Nanobody mutations against Death-on-curing protein

The target is Death-on-curing protein from Pseudomonadota, possibly a single domain of it: MPRDYLTVADVLGMHIVLMQRYGGAGGVRDPGALEAALFRPQTGYYADIIAEAAALLESLAINHPFVDGNKRIAFAAADVFLRINGWCLKRPSMVIHKEMLQLFETGTFDIAHIEPWLREFAMTQE

The starting nanobody, numbered sequentially rather than by an antibody scheme: QVQLQESGGGLVQAGGSLRLSCAASERLDGIFAMGWFRQGPGKEREFAAAIFWNSGRTYYADSVKGRFTISRDNDKNTVYLQMNSLKPDDTAVYYCAALKDPLLAYSTNAKDYDYWGQGTQVTVSS

The predicted pose of the binder on its target:
Amino acid sequence: MPRDYLTVADVLGMHIVLMQRYGGAGGVRDPGALEAALFRPQTGYYADIIAEAAALLESLAINHPFVDGNKRIAFAAADVFLRINGWCLKRPSMVIHKEMLQLFETGTFDIAHIEPWLREFAMTQE
Amino acid sequence: QVQLQESGGGLVQAGGSLRLSCAASERLDGIFAMGWFRQGPGKEREFAAAIFWNSGRTYYADSVKGRFTISRDNDKNTVYLQMNSLKPDDTAVYYCAALKDPLLAYSTNAKDYDYWGQGTQVTVSS
Repeated sequence: MPRDYLTVADVLGMHIVLMQRYGGAGGVRDPGALEAALFRPQTGYYADIIAEAAALLESLAINHPFVDGNKRIAFAAADVFLRINGWCLKRPSMVIHKEMLQLFETGTFDIAHIEPWLREFAMTQE
Repeated sequence: QVQLQESGGGLVQAGGSLRLSCAASERLDGIFAMGWFRQGPGKEREFAAAIFWNSGRTYYADSVKGRFTISRDNDKNTVYLQMNSLKPDDTAVYYCAALKDPLLAYSTNAKDYDYWGQGTQVTVSS
């Protein structure tokens, strides 16, 4: 089945709602960085959907396309991307959030660490 | 709170068409998706269709794919359900619903939706 990739419109809509729910300034800081992050998983370079999700997660967090909430949107986008393609993350969101923050704190927030981390708990939906 | 009001229900012959509208009392900026559910006689409330409010991405229950089209007008804070090729089995009360949490994207579970309209009756005669 062909992969269903998130669009700029999808991610903008998610970011608006996330800032209203959790706080933070709205707005895009760097539209080019946003477009680049969303294109990266589509390049054909990544072996499977989990690698694509890891690339998406890393790029949104690192490229810093939004004024605020870049880590939160990065996780939400990767989660939704997996879900719209028939996958889910089988681990409590609070645990995933703490582990993601630890990758940042230890300087290991890169695809080489994110991909195997996601692979631990990503699974196909029924 | 957001108040939802359905309209456009009524009596229609099998094979006919009907268009439902759902107007919101205020801007839907904090809403991630809008959906339609229906409850037939003696049945549980079931998912029919949903649309991501900002991006316009849609998804449908298998029972209505190809016959129903969900759409929205952001400026009018209104979501629509165009129902074609109607069958007696489509007879139900149709409910408009709003979903706030992007992490519940693609949900077909009524319990995940935060705001509900009062419903509008659709009756399809043979």

Every structure and binding outcome here is a computed prediction, and none has been measured.

1. The bottom line on D to F at position 101 is poorer predicted binding than the starting design, which serves as the reference. In CDR3, D101 lies against target R21 and forms a salt bridge with it. Phenylalanine cannot supply the negative charge, and the variant has no reliable placement on the target. The lost charge pairing is a likely cause.

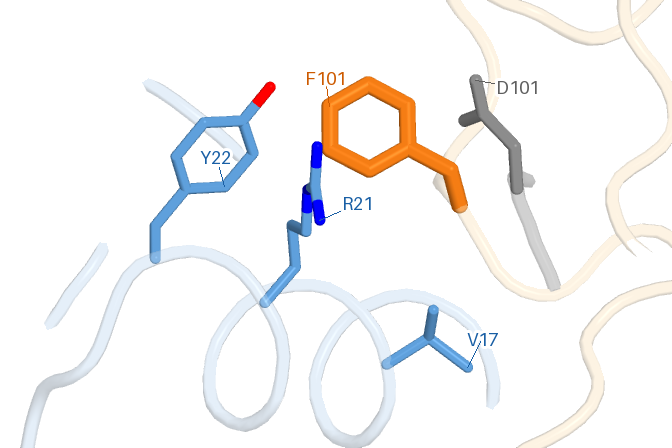
D to F at position 101 near target V17, R21 and Y22, with the old side chain gray, the new one orange and target residues blue. The close-ups each come from a single predicted structure, whose polar contacts are dashed; the text counts only contacts that most of the models share.

2. Taken alone, S to T at position 55 is predicted to bind less tightly than the reference. This CDR2 serine rests against target A9 and D10 and hydrogen-bonds to D10. Threonine keeps the hydroxyl, yet the model cannot position the variant with confidence. Its extra methyl group may crowd the helix or turn the hydroxyl away.

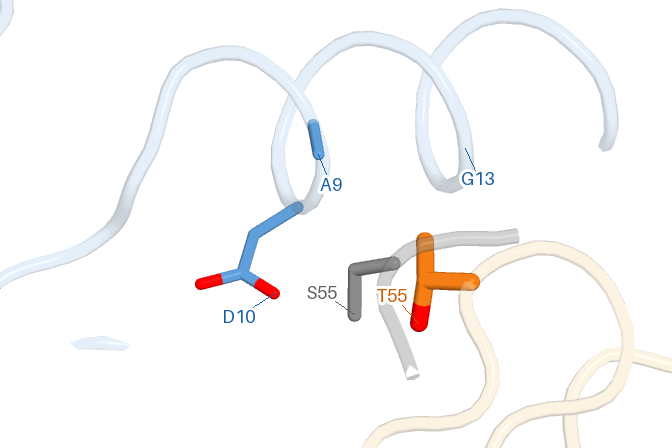
S to T at position 55, with target A9, D10 and G13.

3. F to Y at position 32, together with F to Y at position 52, is flagged as a predicted affinity loss. F32 in CDR1 covers target M14 and V17, while F52 in CDR2 only grazes target D10. No dependable complex emerges. Each mutation adds a hydroxyl that could be costly to bury, but their effects cannot be separated.

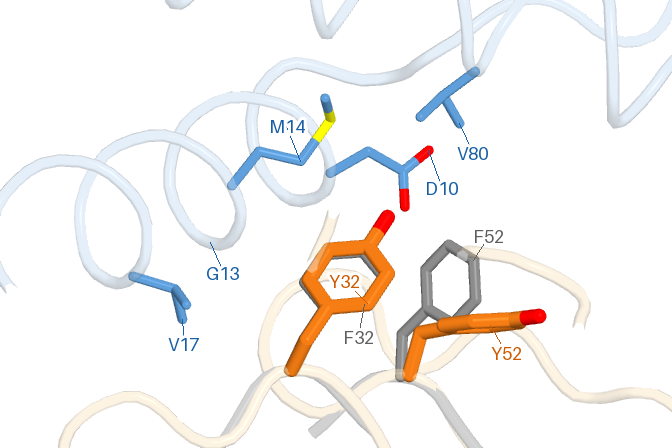
F to Y at positions 32 and 52, with the variant laid onto the earlier pose near target D10, G13, M14, V17 and V80.

4. For L to T at position 103, the predicted call is worse. L103 in CDR3 touches target A76, and its backbone hydrogen-bonds to target R83. With threonine the binding arrangement becomes uncertain. A shorter, more polar side chain probably fills this site less well.

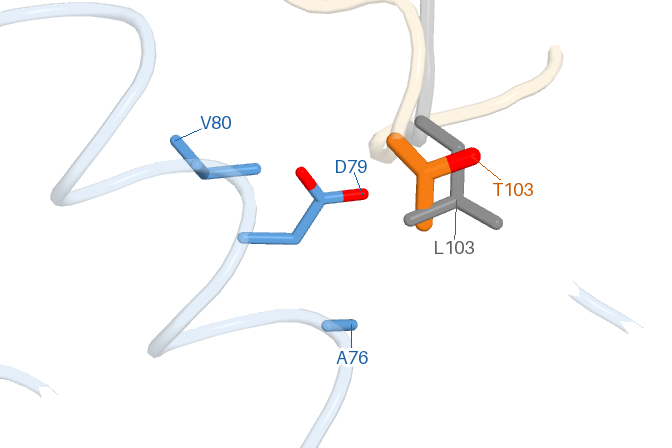
L to T at position 103, with target A76, D79 and V80.

5. According to the prediction, G to S at position 30 with A to G at position 105 binds worse than the reference. The backbone of G30 in CDR1 hydrogen-bonds to target Q20, and A105 in CDR3 sits against target V80. The variant finds no convincing fit. Serine may restrict the first loop, while glycine removes a methyl group and may loosen the second. Either could be responsible.

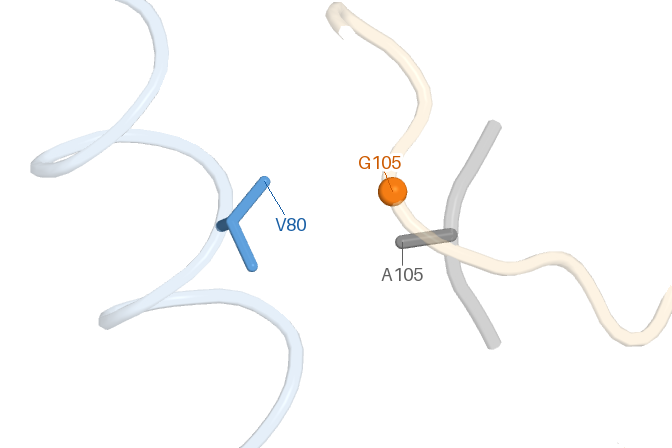
A to G at position 105, with target V80.

6. The bottom line on P to Q at position 102 is weaker predicted binding. Proline presses its nonpolar ring against target V17 and L18 and also constrains the CDR3 backbone. Glutamine is flexible and polar, so it plausibly gives up both advantages. The modelled complex is no longer trustworthy.

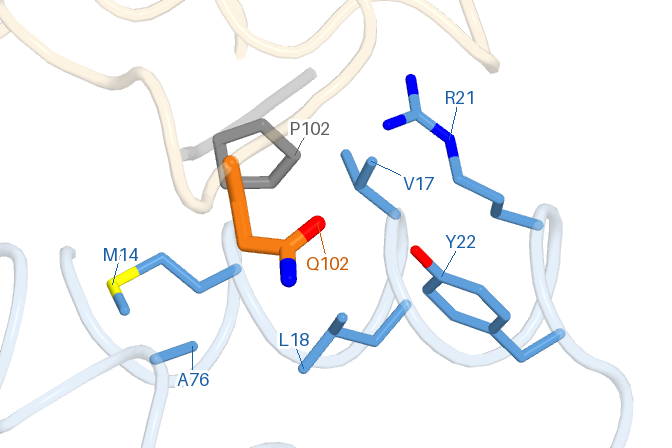
P to Q at position 102, with target M14, V17, L18, R21, Y22 and A76.

7. On its own, Y to L at position 106 is predicted to bind far more tightly than the reference. The CDR3 tyrosine lies against target I84, whereas leucine only brushes R83 and I84. Elsewhere, binder N54 gains a hydrogen bond to the backbone of target G13, and binder D101 now touches and hydrogen-bonds to target Y22. The nanobody gives up the L103 backbone bond to R83 and the A105 contact with V80. Since leucine itself touches so little, removing the ring may help by letting the loops settle differently. This variant becomes the reference.

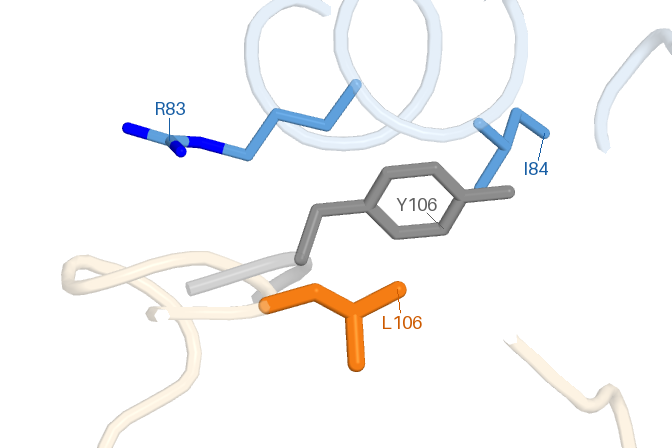
Y to L at position 106, with the old binder laid onto the new pose near target R83 and I84.

8. G to L at position 30, combined with P to S at position 102, is flagged as a large predicted affinity loss. In the reference, G30 lightly meets target V17 and Q20, and P102 covers target M14, V17 and L18. The variant cannot be placed reliably. Losing proline's nonpolar ring would fit round 6, but leucine may also be too bulky at position 30.

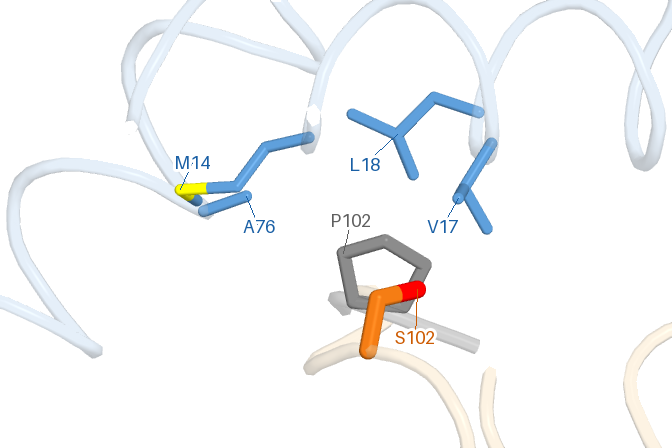
P to S at position 102, with target M14, V17, L18 and A76.

9. For S to L at position 55 with P to E at position 102, the predicted call is much worse. Leucine cannot make serine's hydrogen bond to target D10, and glutamate brings a charge toward the nonpolar patch of target M14, V17 and L18. No credible binding geometry results. Both positions have already been sensitive to single mutations, so neither can take the blame alone.

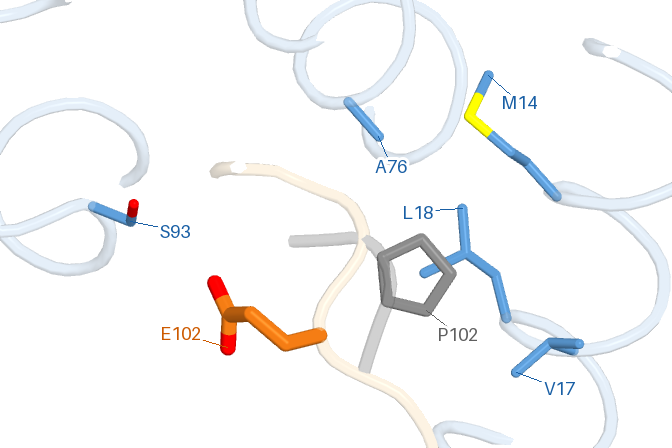
P to E at position 102, with the variant laid onto the earlier pose near target M14, V17, L18, A76 and S93.

10. According to the prediction, K to E at position 111 binds better than the reference. Neither side chain at this CDR3 position makes a lasting contact with the target, although binder Y59 newly meets target I84. The charge reversal might alter the loop's shape or longer-range electrostatics, but the contacts do not establish a cause. E111 joins L106 in the reference.

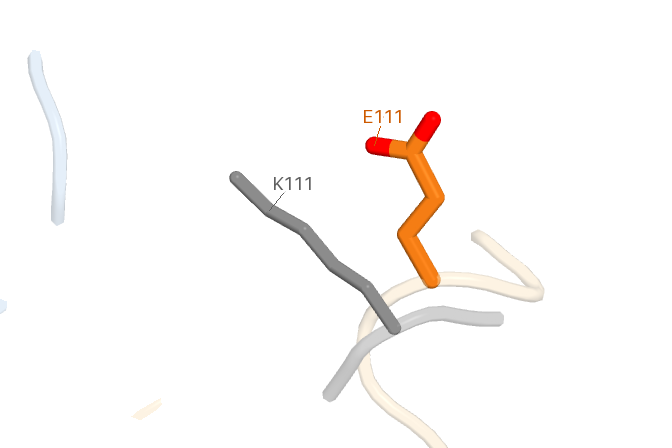
K to E at position 111, with no target residue close enough to be drawn.

11. The bottom line on L to R at position 103 is reduced predicted binding. Leucine now nestles among target L18, Y22, R72, F75 and A76. Arginine retains F75 and A76 and adds a salt bridge to target D79, a hydrogen bond to S93 and a backbone bond to R83. However, it leaves L18, Y22 and R72, and binder F32, N54 and R57 each lose an interaction. The new polar bonds apparently do not repay the loss of leucine's fit.

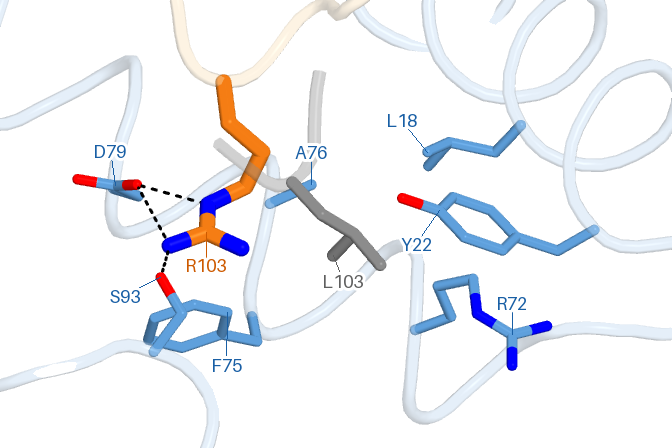
L to R at position 103, with target L18, Y22, R72, F75, A76, D79 and S93.

12. Taken together, N to I at position 54 and L to Y at position 106 are predicted to bind far less tightly than the reference. Isoleucine in CDR2 touches target G13 and I16 but lacks asparagine's hydrogen bond to the G13 backbone. Tyrosine extends the contact at position 106 from target R83 to I84. Binder F32 shifts from target V80 to V17, and G30 bonds to target Q20, while Y59 and D101 lose their packing against target I84 and Y22, respectively. The restored ring is a suspect after round 7, though this pair does not isolate it.

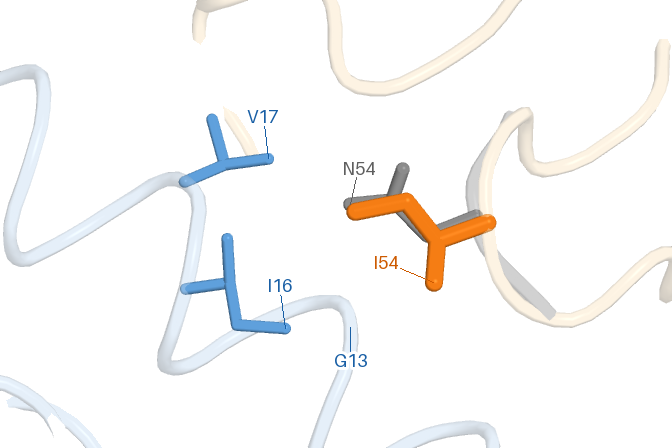
N to I at position 54, with target G13, I16 and V17.

13. L to A at position 103 is flagged as a large predicted drop in affinity. Alanine abandons leucine's contacts with target L18, Y22, R72, F75 and A76 and merely skims D79 and R83. An unfavorable approach of binder K100 to target R21 also disappears, evidently without compensating. With the threonine and arginine results, this suggests that the site needs a sizeable nonpolar side chain.

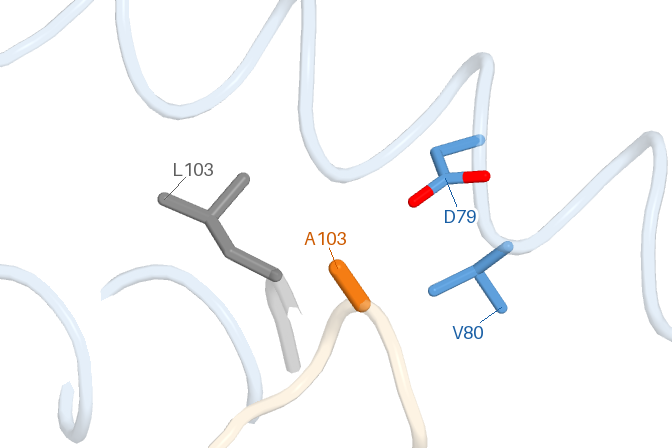
L to A at position 103, with the old binder laid onto the new pose near target D79 and V80.

14. For L to Y at position 106 alone, the predicted call is much worse. Tyrosine rests on target I84 in place of leucine's contact with R83. Binder F32 moves from target V80 to G13, N54 loses its bond to the G13 backbone, and Y59 leaves I84. The ring appears to disturb the fit well beyond its own site. This mutation is enough to produce a loss like that of round 12, leaving the effect of I54 unknown.

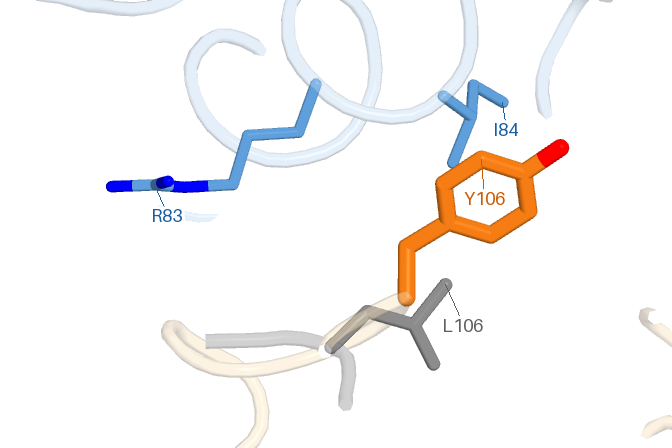
L to Y at position 106, with the old binder laid onto the new pose near target R83 and I84.

15. According to the prediction, L to F at position 106 binds far worse than the reference. Leucine lies against target R83, but with phenylalanine the model settles on no reliable complex. Because phenylalanine lacks tyrosine's hydroxyl, the shared difficulty is probably the bulky, rigid ring.

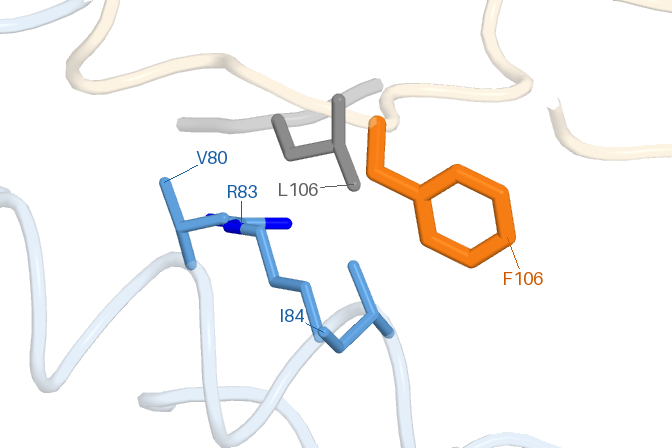
L to F at position 106, with target V80, R83 and I84.

16. The bottom line on F to W at position 52 with N to T at position 54 is improved predicted binding. Tryptophan keeps phenylalanine's contacts with target D10 and V80 and also reaches L6, M14 and I84. Threonine stays against target G13 without the backbone hydrogen bond. Binder G30 bonds to target Q20 and F32 moves from V80 to G13, while R57 and Y59 lose their packing against target D10 and I84, respectively. The broader nonpolar coverage of tryptophan is a plausible explanation, but neither mutation is tested alone. Both enter the reference.

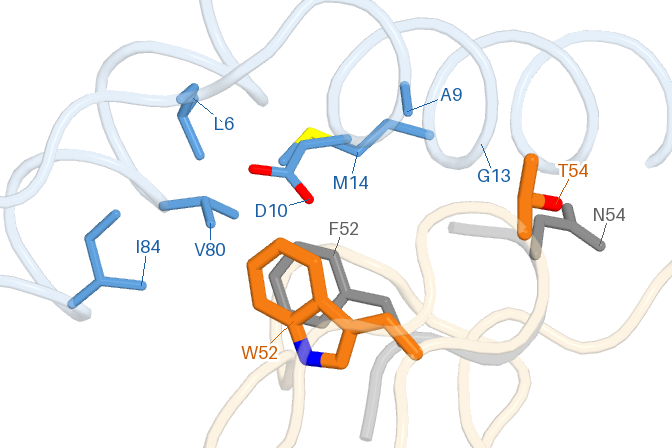
F to W at position 52 and N to T at position 54, with target L6, A9, D10, G13, M14, V80 and I84.

17. Taken together, A to I at position 33 and A to P at position 110 are predicted to bind more tightly than the reference. Neither position, in CDR1 and CDR3 respectively, holds a steady target contact before or after, so the contacts do not explain the result. Isoleucine might improve packing within the nanobody, and proline might stiffen the loop. Both are kept, with their separate contributions unknown.

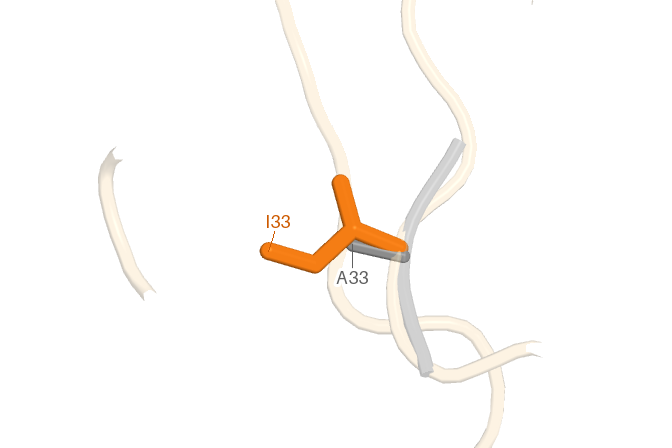
A to I at position 33, with no target residue close enough to be drawn.

The round 17 variant is the best design overall, with a confidently modelled interface and far better predicted binding than the start. It carries I33, W52, T54, L106, P110 and E111: QVQLQESGGGLVQAGGSLRLSCAASERLDGIFIMGWFRQGPGKEREFAAAIWWTSGRTYYADSVKGRFTISRDNDKNTVYLQMNSLKPDDTAVYYCAALKDPLLALSTNPEDYDYWGQGTQVTVSS

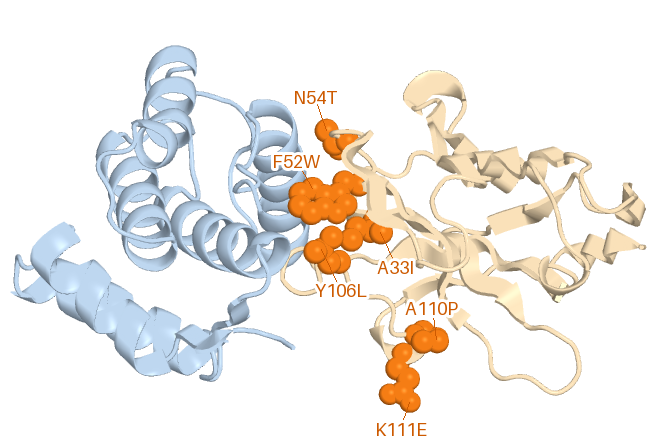
The whole final complex, with the target pale blue, the binder pale orange and side chains that differ from the start shown as orange spheres.

Against this target, the predictions favor nonpolar side chains fitted to a mostly helical surface. Binder P102 covers target M14, V17 and L18, while L103 lies against F75, A76 and D79 and bonds through its backbone to R83. W52, introduced together with T54, spans target L6, D10, V80 and I84. Binder F32 meets target G13 and M14, T54 meets G13, and A105 meets V80. Beside target I84, position 106 does best with leucine.

The favored designs also keep several polar anchors. Binder D101 pairs its negative charge with target R21, and the small S55 hydrogen-bonds to target D10. Binder R57, never varied here, forms salt bridges with target D4 and D10 and bonds to the Y5 backbone, while the G30 backbone bonds to target Q20. Away from the interface, the predictions favor E111 and the pair I33 and P110, for reasons that remain uncertain.

The predictions argue against tyrosine or phenylalanine at binder position 106, short or charged residues at 103, polar replacements for P102, enlarging S55, and exchanging the charge at 101 for an aromatic ring. Added salt bridges and hydrogen bonds do not assure better predicted binding when they come at the expense of a close nonpolar fit.